# Minibinder design against a DUF5680 domain-containing protein

The target was a bacterial DUF5680 domain-containing protein.

Target sequence: MTSYSPAELLAFILAAKRATYVGSGQKLLSYRLGSHDLQYFEGDWAYHDSYLGESDFIGEEAVYFRGQVVWAMNYFGRILRPERITSAQAGQMIKVSLTKMYAEGRFLGGFEHTEGGLTYVDTSEGDEAYFTGREWILREGEKVYELVYHGGLVK

Starting binder sequence: GLTLYERAQKVAQEVNALLKELKEKGEAEDDLEKILELVEETEEKIFEVTEKYEIPKPEVTPVPKQYGDQRYLYVTVTFPGHPYLNQAFWIKLK

Predicted starting complex, target first:
Amino acid sequence: MTSYSPAELLAFILAAKRATYVGSGQKLLSYRLGSHDLQYFEGDWAYHDSYLGESDFIGEEAVYFRGQVVWAMNYFGRILRPERITSAQAGQMIKVSLTKMYAEGRFLGGFEHTEGGLTYVDTSEGDEAYFTGREWILREGEKVYELVYHGGLVK
Amino acid sequence: GLTLYERAQKVAQEVNALLKELKEKGEAEDDLEKILELVEETEEKIFEVTEKYEIPKPEVTPVPKQYGDQRYLYVTVTFPGHPYLNQAFWIKLK
């Protein structure tokens, strides 16, 4: 009675990301000194996102099934051209773009969205079990923000 | 009734609210002894929440920390058998 399918894991990852990263999930107090922490629960599943920084930031998302950690990912994002994009502008563009990608039922497999003179791009290799990826924002053809990520199943 | 993990979710939510209140009150207070009293009062409320949802009560541990000239009280709430419920936070001391 402790198993789950890959589809169930994916569904929960997307629900958690929508509720916390692009929505208004439950904000925790700083677990690490200076961190920003978000939590989400659904049925037998729990999720915790913890990151350090603001415009340039590094963090980790972890997923638990019935109390056991089963999946995680790390990410590191940065504003490359602060004179051409603010953290707030980048954050809003990322939020709009990821909302659209998650609505397609995935967080991997590539995505592109253009709005207001900005273009969001995401590329990845692998699947939910083991992946690497990168996202960035272009303004007038120039990269102004980027983030790298990786993750998968843990045991 | 509620499953174990549904009860755990309720505990996580209610404990989080109590800890946010503790942080706000603790950072408004300049007397460490009074801050420690607030931690004890919060611990009692946490125990009521965990009893209500039949989750084993956690250990609540305040630890003084210092980084340069800044002092903190690092508060951990550790749930035996339920580490995914663990929370921790920092009260910045005056």

All structures and outcomes described here were predicted by a model, and none was measured in an experiment.

Trial 1. F89W was predicted to impair binding severely. In the binder's third strand, F89 had rested against target L29, whereas the tryptophan variant could not be placed reliably on the target. The larger double ring may have been too bulky for this spot. The starting design remained the running best.

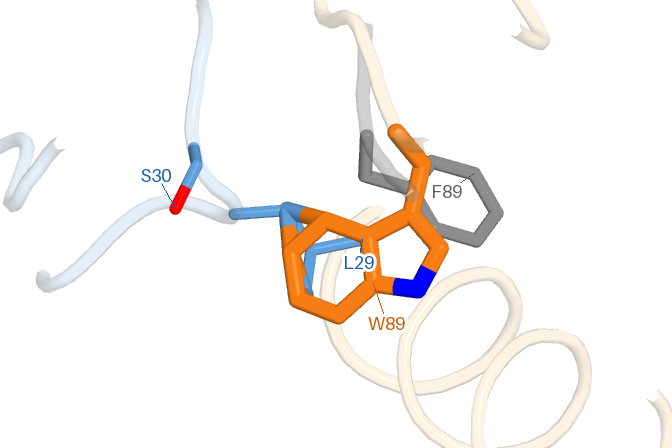
F89W is shown with target L29 and S30, with the old side chain in gray, the new one in orange and target residues in blue. These views use one predicted model apiece and draw its polar contacts as dashes; only those that persist from model to model count as bonds in the text.

Trial 2. N86S left predicted binding essentially unchanged and was not kept. This binder loop residue only grazed target Y31, whether as asparagine or as serine, so exchanging one small polar side chain for another probably mattered little to the interface.

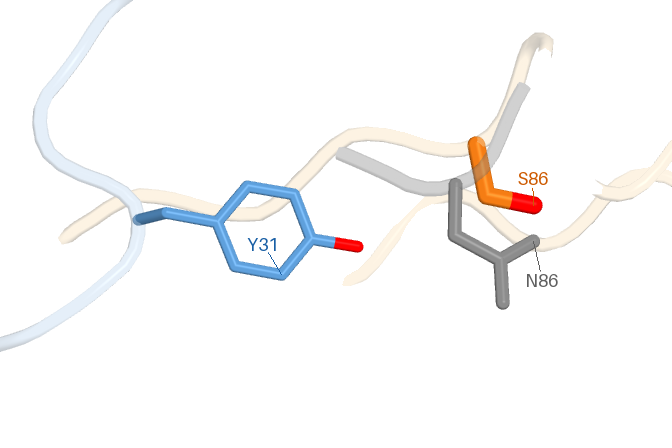
N86S is shown with target Y31.

Trial 3. F89L was predicted to boost binding greatly and became the running best. Leucine lay against target L29 just as phenylalanine had, so the contacts alone did not explain the gain. A smaller, branched aliphatic side chain may have fitted the target leucine more comfortably than a rigid aromatic ring.

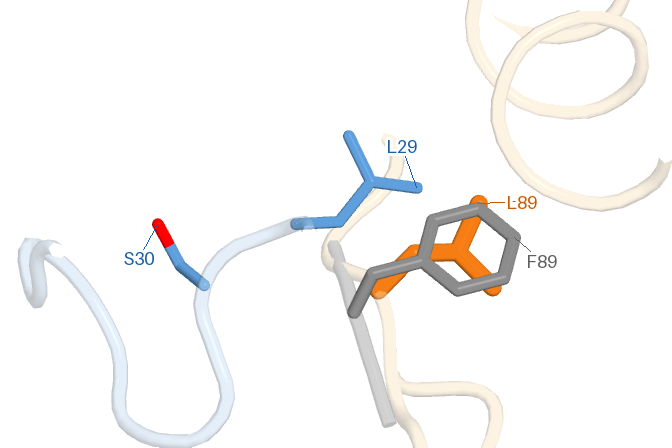
F89L is shown with target L29 and S30.

Trial 4. A8F and L85Y together made a much poorer predicted binder and were discarded. A8, in the binder's first helix, had brushed target F41, and binder loop residue L85 had sat against the same ring. Neither replacement held a steady contact, although binder Q9 gained a hydrogen bond to the backbone of target G43. The added aromatic bulk may have crowded the area around F41, but neither mutation was tested alone.

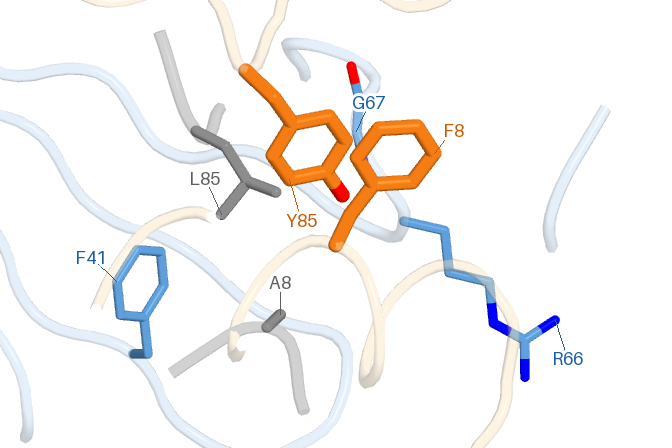
A8F and L85Y are shown with target F41, R66 and G67.

Trial 5. Y74M with L89F ranked worse than the running best, and neither was kept. Y74, in the binder's second strand, had formed a hydrogen bond to the backbone of target Y31, while methionine, which lacks the hydroxyl, made no lasting contact. Binder F89 still met target L29, but neighboring W90 lost contact with target S30. Undoing the favorable mutation of trial 3 probably contributed, leaving the effect of Y74M uncertain.

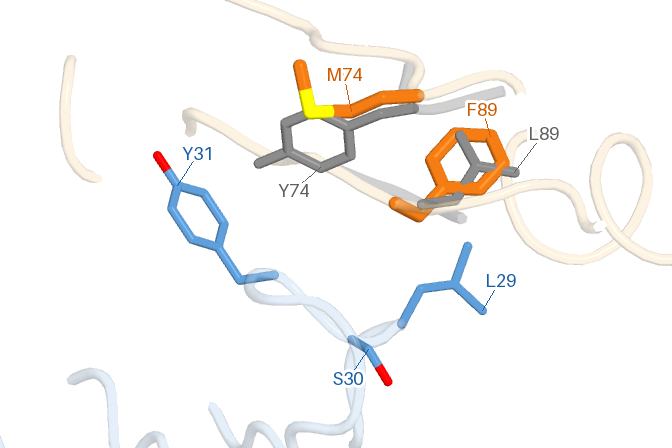
Y74M and L89F are shown with target L29, S30 and Y31.

Trial 6. A88I was predicted to diminish binding sharply and was dropped. The alanine, in the binder's third strand, had nestled against target Y31, and with isoleucine no dependable binding arrangement emerged. The strand probably passed close enough to the target to admit a methyl group but not a larger, branched side chain.

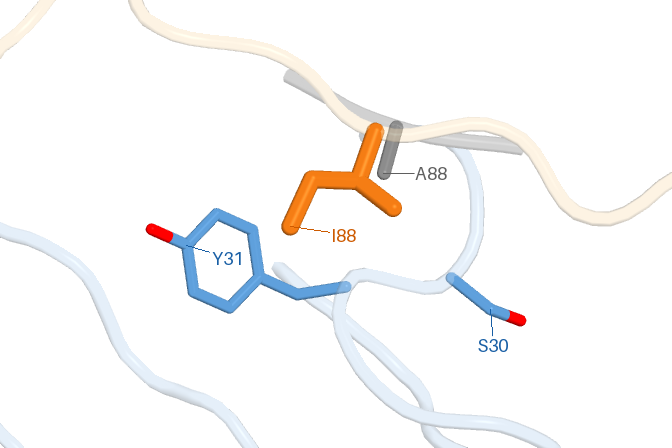
A88I is shown with target S30 and Y31.

Trial 7. Q9A gave a far better predicted binder and joined L89 in the running best. Q9, in the binder's first helix, had touched target F41 in the starting design but had no steady contact going into this trial. Alanine settled against F41, and binder T3 gained a hydrogen bond to target D44. Binder E6 and Q13 also reached target G43 and F41, respectively, while binder Y84 left F41. The small nonpolar side chain plausibly let the helix sit closer, bringing its neighbors into reach.

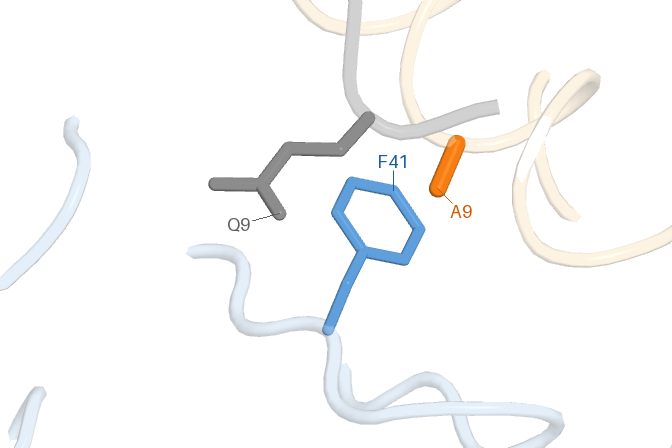
Q9A is shown with target F41.

Trial 8. Y84H ranked far worse and was rejected. From a binder loop, tyrosine had spanned target A46, Y64 and G67. Histidine retained Y64 and G67 but lost A46, suggesting that its smaller, more polar ring covered this largely nonpolar patch less well.

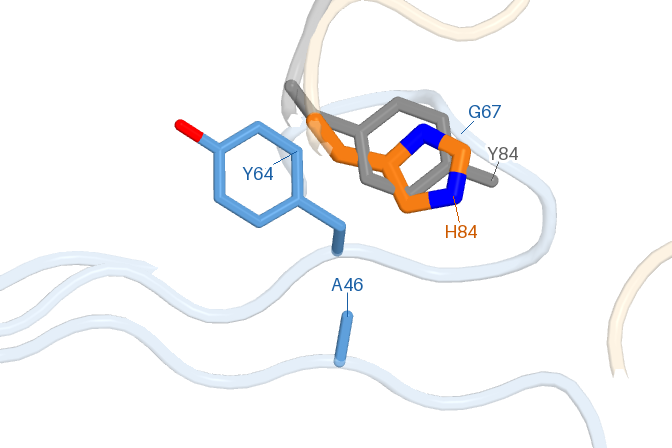
Y84H is shown with target A46, Y64 and G67.

Trial 9. Y84I was predicted to impair binding greatly, so tyrosine stayed. Isoleucine kept target A46 and Y64, traded G67 for F41, and formed a hydrogen bond through its backbone to target Q39. The backbone of binder N86 also bonded to target Y31. However, the contacts that binder T3, E6 and Q13 had gained in trial 7 disappeared. The loop's new interactions may have come at the cost of the helix's fit.

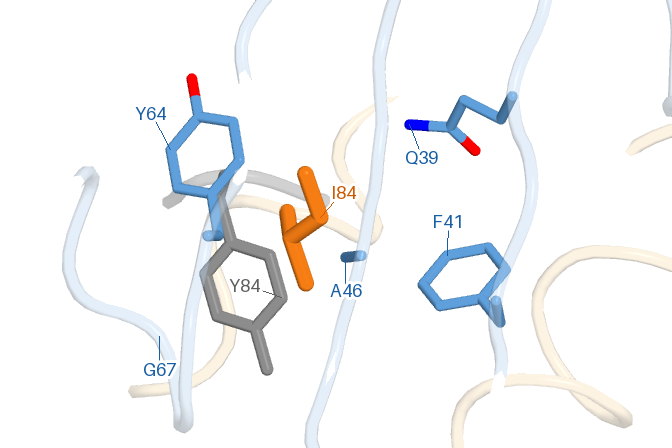
Y84I is shown with target Q39, F41, A46, Y64 and G67.

Trial 10. L85I ranked about level with the running best and was not adopted. Both isomers lay against target F41 from the binder loop, although binder Q13 lost its contact with that ring. The position appeared to accept either branching pattern in an aliphatic side chain of this size.

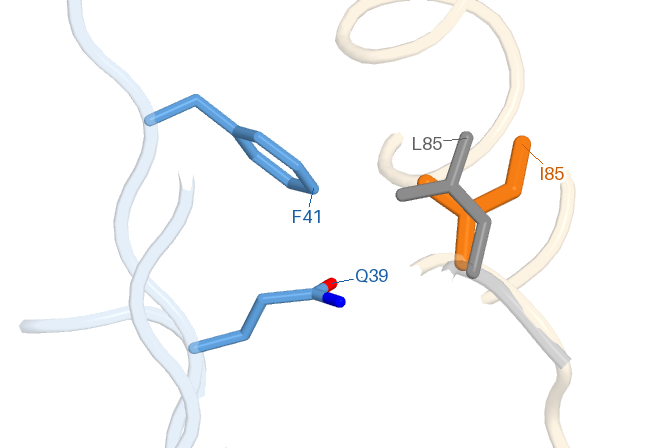
L85I is shown with target Q39 and F41.

Trial 11. Q13N made no appreciable difference to predicted binding, and glutamine was retained. From the binder's first helix, the shorter amide still reached target F41. Together with trial 10, this suggested that the contact made by Q13 was a minor part of the interface.

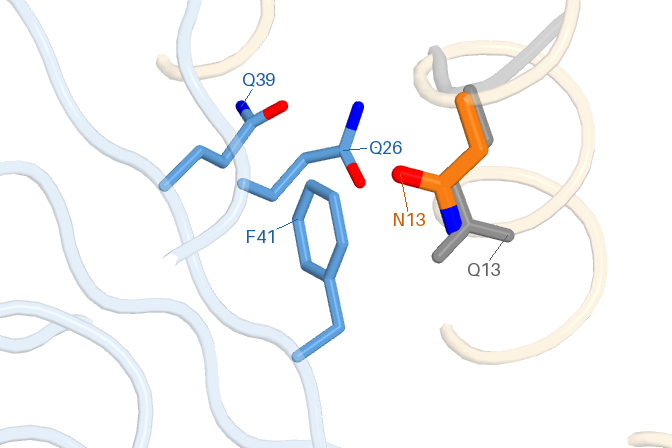
Q13N is shown with target Q26, Q39 and F41.

Trial 12. L89T produced a much poorer predicted binder and was set aside. Threonine still touched target L29, but binder T3, E6 and Q13 lost their contacts with target D44, G43 and F41. Binder Y5 picked up target G43 and a hydrogen bond to the backbone of G67, and the backbone of binder Y84 bonded to target Q39. Threonine was perhaps too short and polar to hold the binder in the same seat, which fitted a preference for a medium-sized hydrophobic residue here.

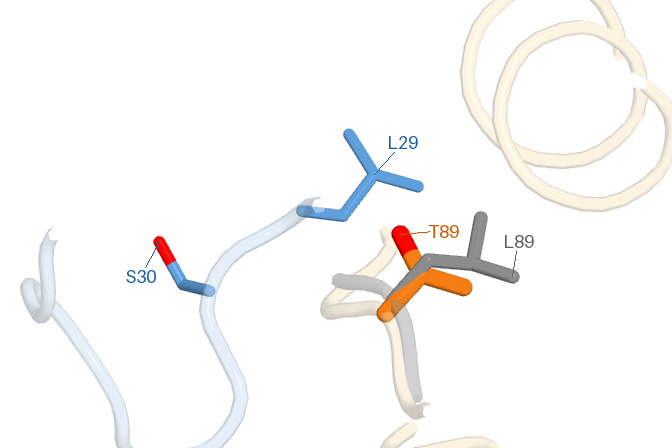
L89T is shown with target L29 and S30.

Trial 13. Y84P was predicted to diminish binding greatly and was not carried forward. Proline preserved the contacts with target A46, Y64 and G67, and its backbone added a hydrogen bond to target Q39. As with isoleucine, though, the contacts of binder T3, E6 and Q13 were lost. With histidine, isoleucine and proline all faring badly, the full reach of tyrosine seemed to matter more than simply touching the same residues.

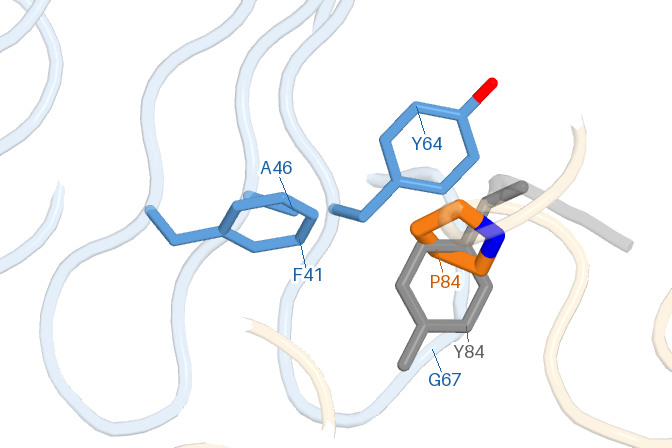
Y84P is shown with target F41, A46, Y64 and G67.

Trial 14. N16H combined with Y72R ranked far worse, and both were discarded. N16, in the binder's first helix, had hydrogen-bonded to the backbone of target K27 and leaned on L28, while Y72, in the binder's second strand, had covered target L33. The variant had no reliable placement on the target. Histidine may have spoiled the hydrogen bond, or charged arginine may have suited the nonpolar leucine poorly, but the effects could not be separated.

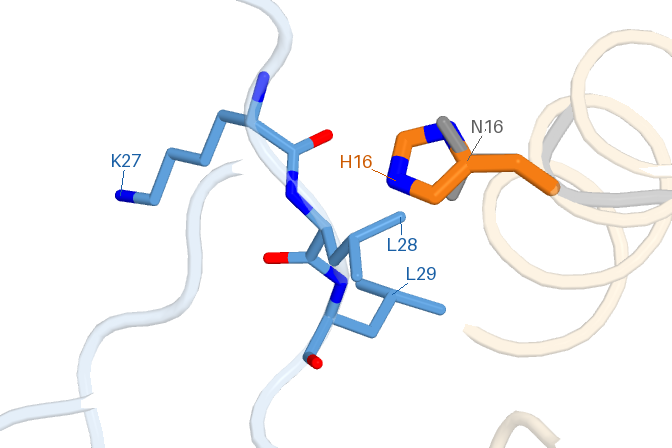
N16H is shown with target K27, L28 and L29, with the variant superimposed on the earlier design's pose.

Trial 15. E6A was predicted to impair binding, and glutamate stayed. E6, early in the binder's first helix, had rested on target G43, where alanine made no stable contact. Binder T3, Q13 and Y84 also lost their contacts with target D44, F41 and A46, respectively. The longer side chain may have helped steady this end of the helix against the target loop.

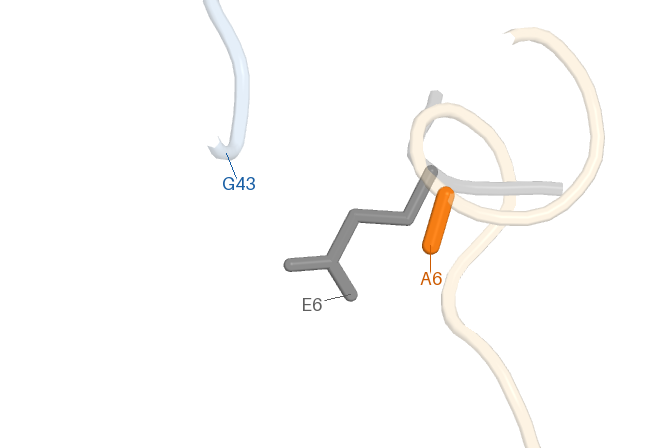
E6A is shown with target G43.

Trial 16. A9Y made a far poorer predicted binder and was rejected. Tyrosine still met target F41, but the contacts of binder T3, E6 and Q13 that had arrived with alanine vanished. Like glutamine before it, the larger side chain probably held the helix away from the target, outweighing any benefit of pairing aromatic rings.

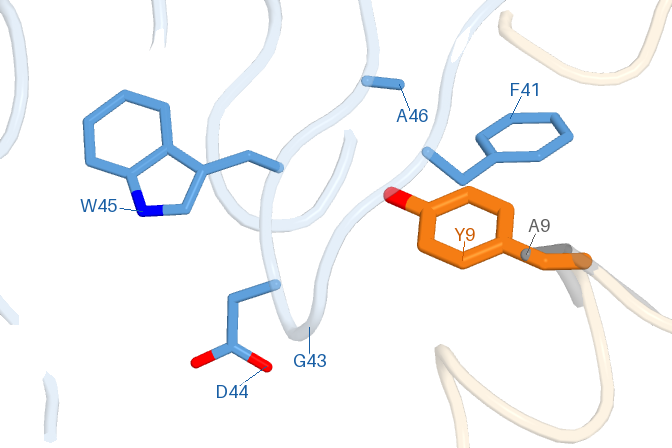
A9Y is shown with target F41, G43, D44, W45 and A46.

Trial 17. K20H and K23H together were predicted to improve binding and entered the running best. Both lysines in the binder's first helix had lain against target L29, as did both histidines, although the hydrogen bond from K20 to the backbone of target K27 was lost. The contacts therefore did not explain the gain. Compact, mostly neutral rings may have suited the leucine better than flexible, charged chains, but neither mutation could be credited alone.

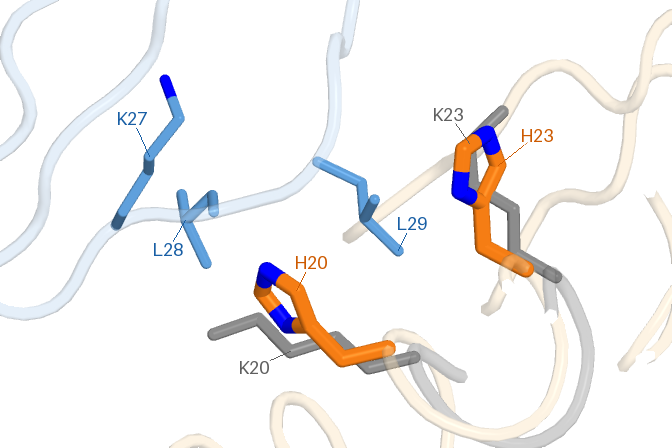
K20H and K23H are shown with target K27, L28 and L29.

The best design overall carried Q9A, K20H, K23H and F89L. It ranked far better than the starting design, and its interface was predicted with confidence.

Final binder sequence: GLTLYERAAKVAQEVNALLHELHEKGEAEDDLEKILELVEETEEKIFEVTEKYEIPKPEVTPVPKQYGDQRYLYVTVTFPGHPYLNQALWIKLK

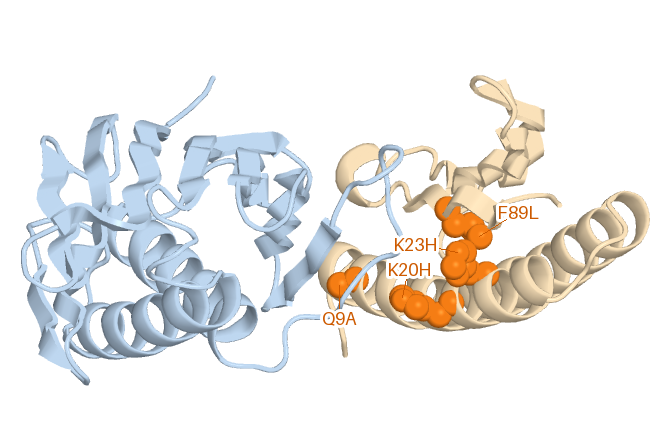
The whole final complex is shown with the target in pale blue, the binder in pale orange and the side chains changed by Q9A, K20H, K23H and F89L as orange spheres.

Around target F41, the predictions favored a closely fitting binder helix, with alanine at position 9 rather than glutamine or tyrosine. Binder A12, Q13 and L85 also met that ring, with asparagine tolerated at 13 and isoleucine at 85. Glutamate was preferred over alanine at binder position 6, facing target G43, and nearby T3 and Y5 supplied hydrogen bonds to target D44 and the backbone of R66. At binder position 84, tyrosine suited target A46, Y64 and G67 far better than histidine, isoleucine or proline.

Along the target loop from K27 to L33, the predictions favored leucine at binder position 89 over an aromatic ring or threonine, a small residue at 88, and the histidine pair at 20 and 23. Binder N16, Y74 and W90 hydrogen-bonded to this loop's backbone, and the aromatic Y67, Y72 and W90 covered target L33, although none of these was mutated alone. The predictions disfavored added bulk at binder positions 9, 88 and 89, as well as the pairs A8F with L85Y and N16H with Y72R. They also weighed against mutations that gained hydrogen bonds elsewhere while giving up contacts along the first helix.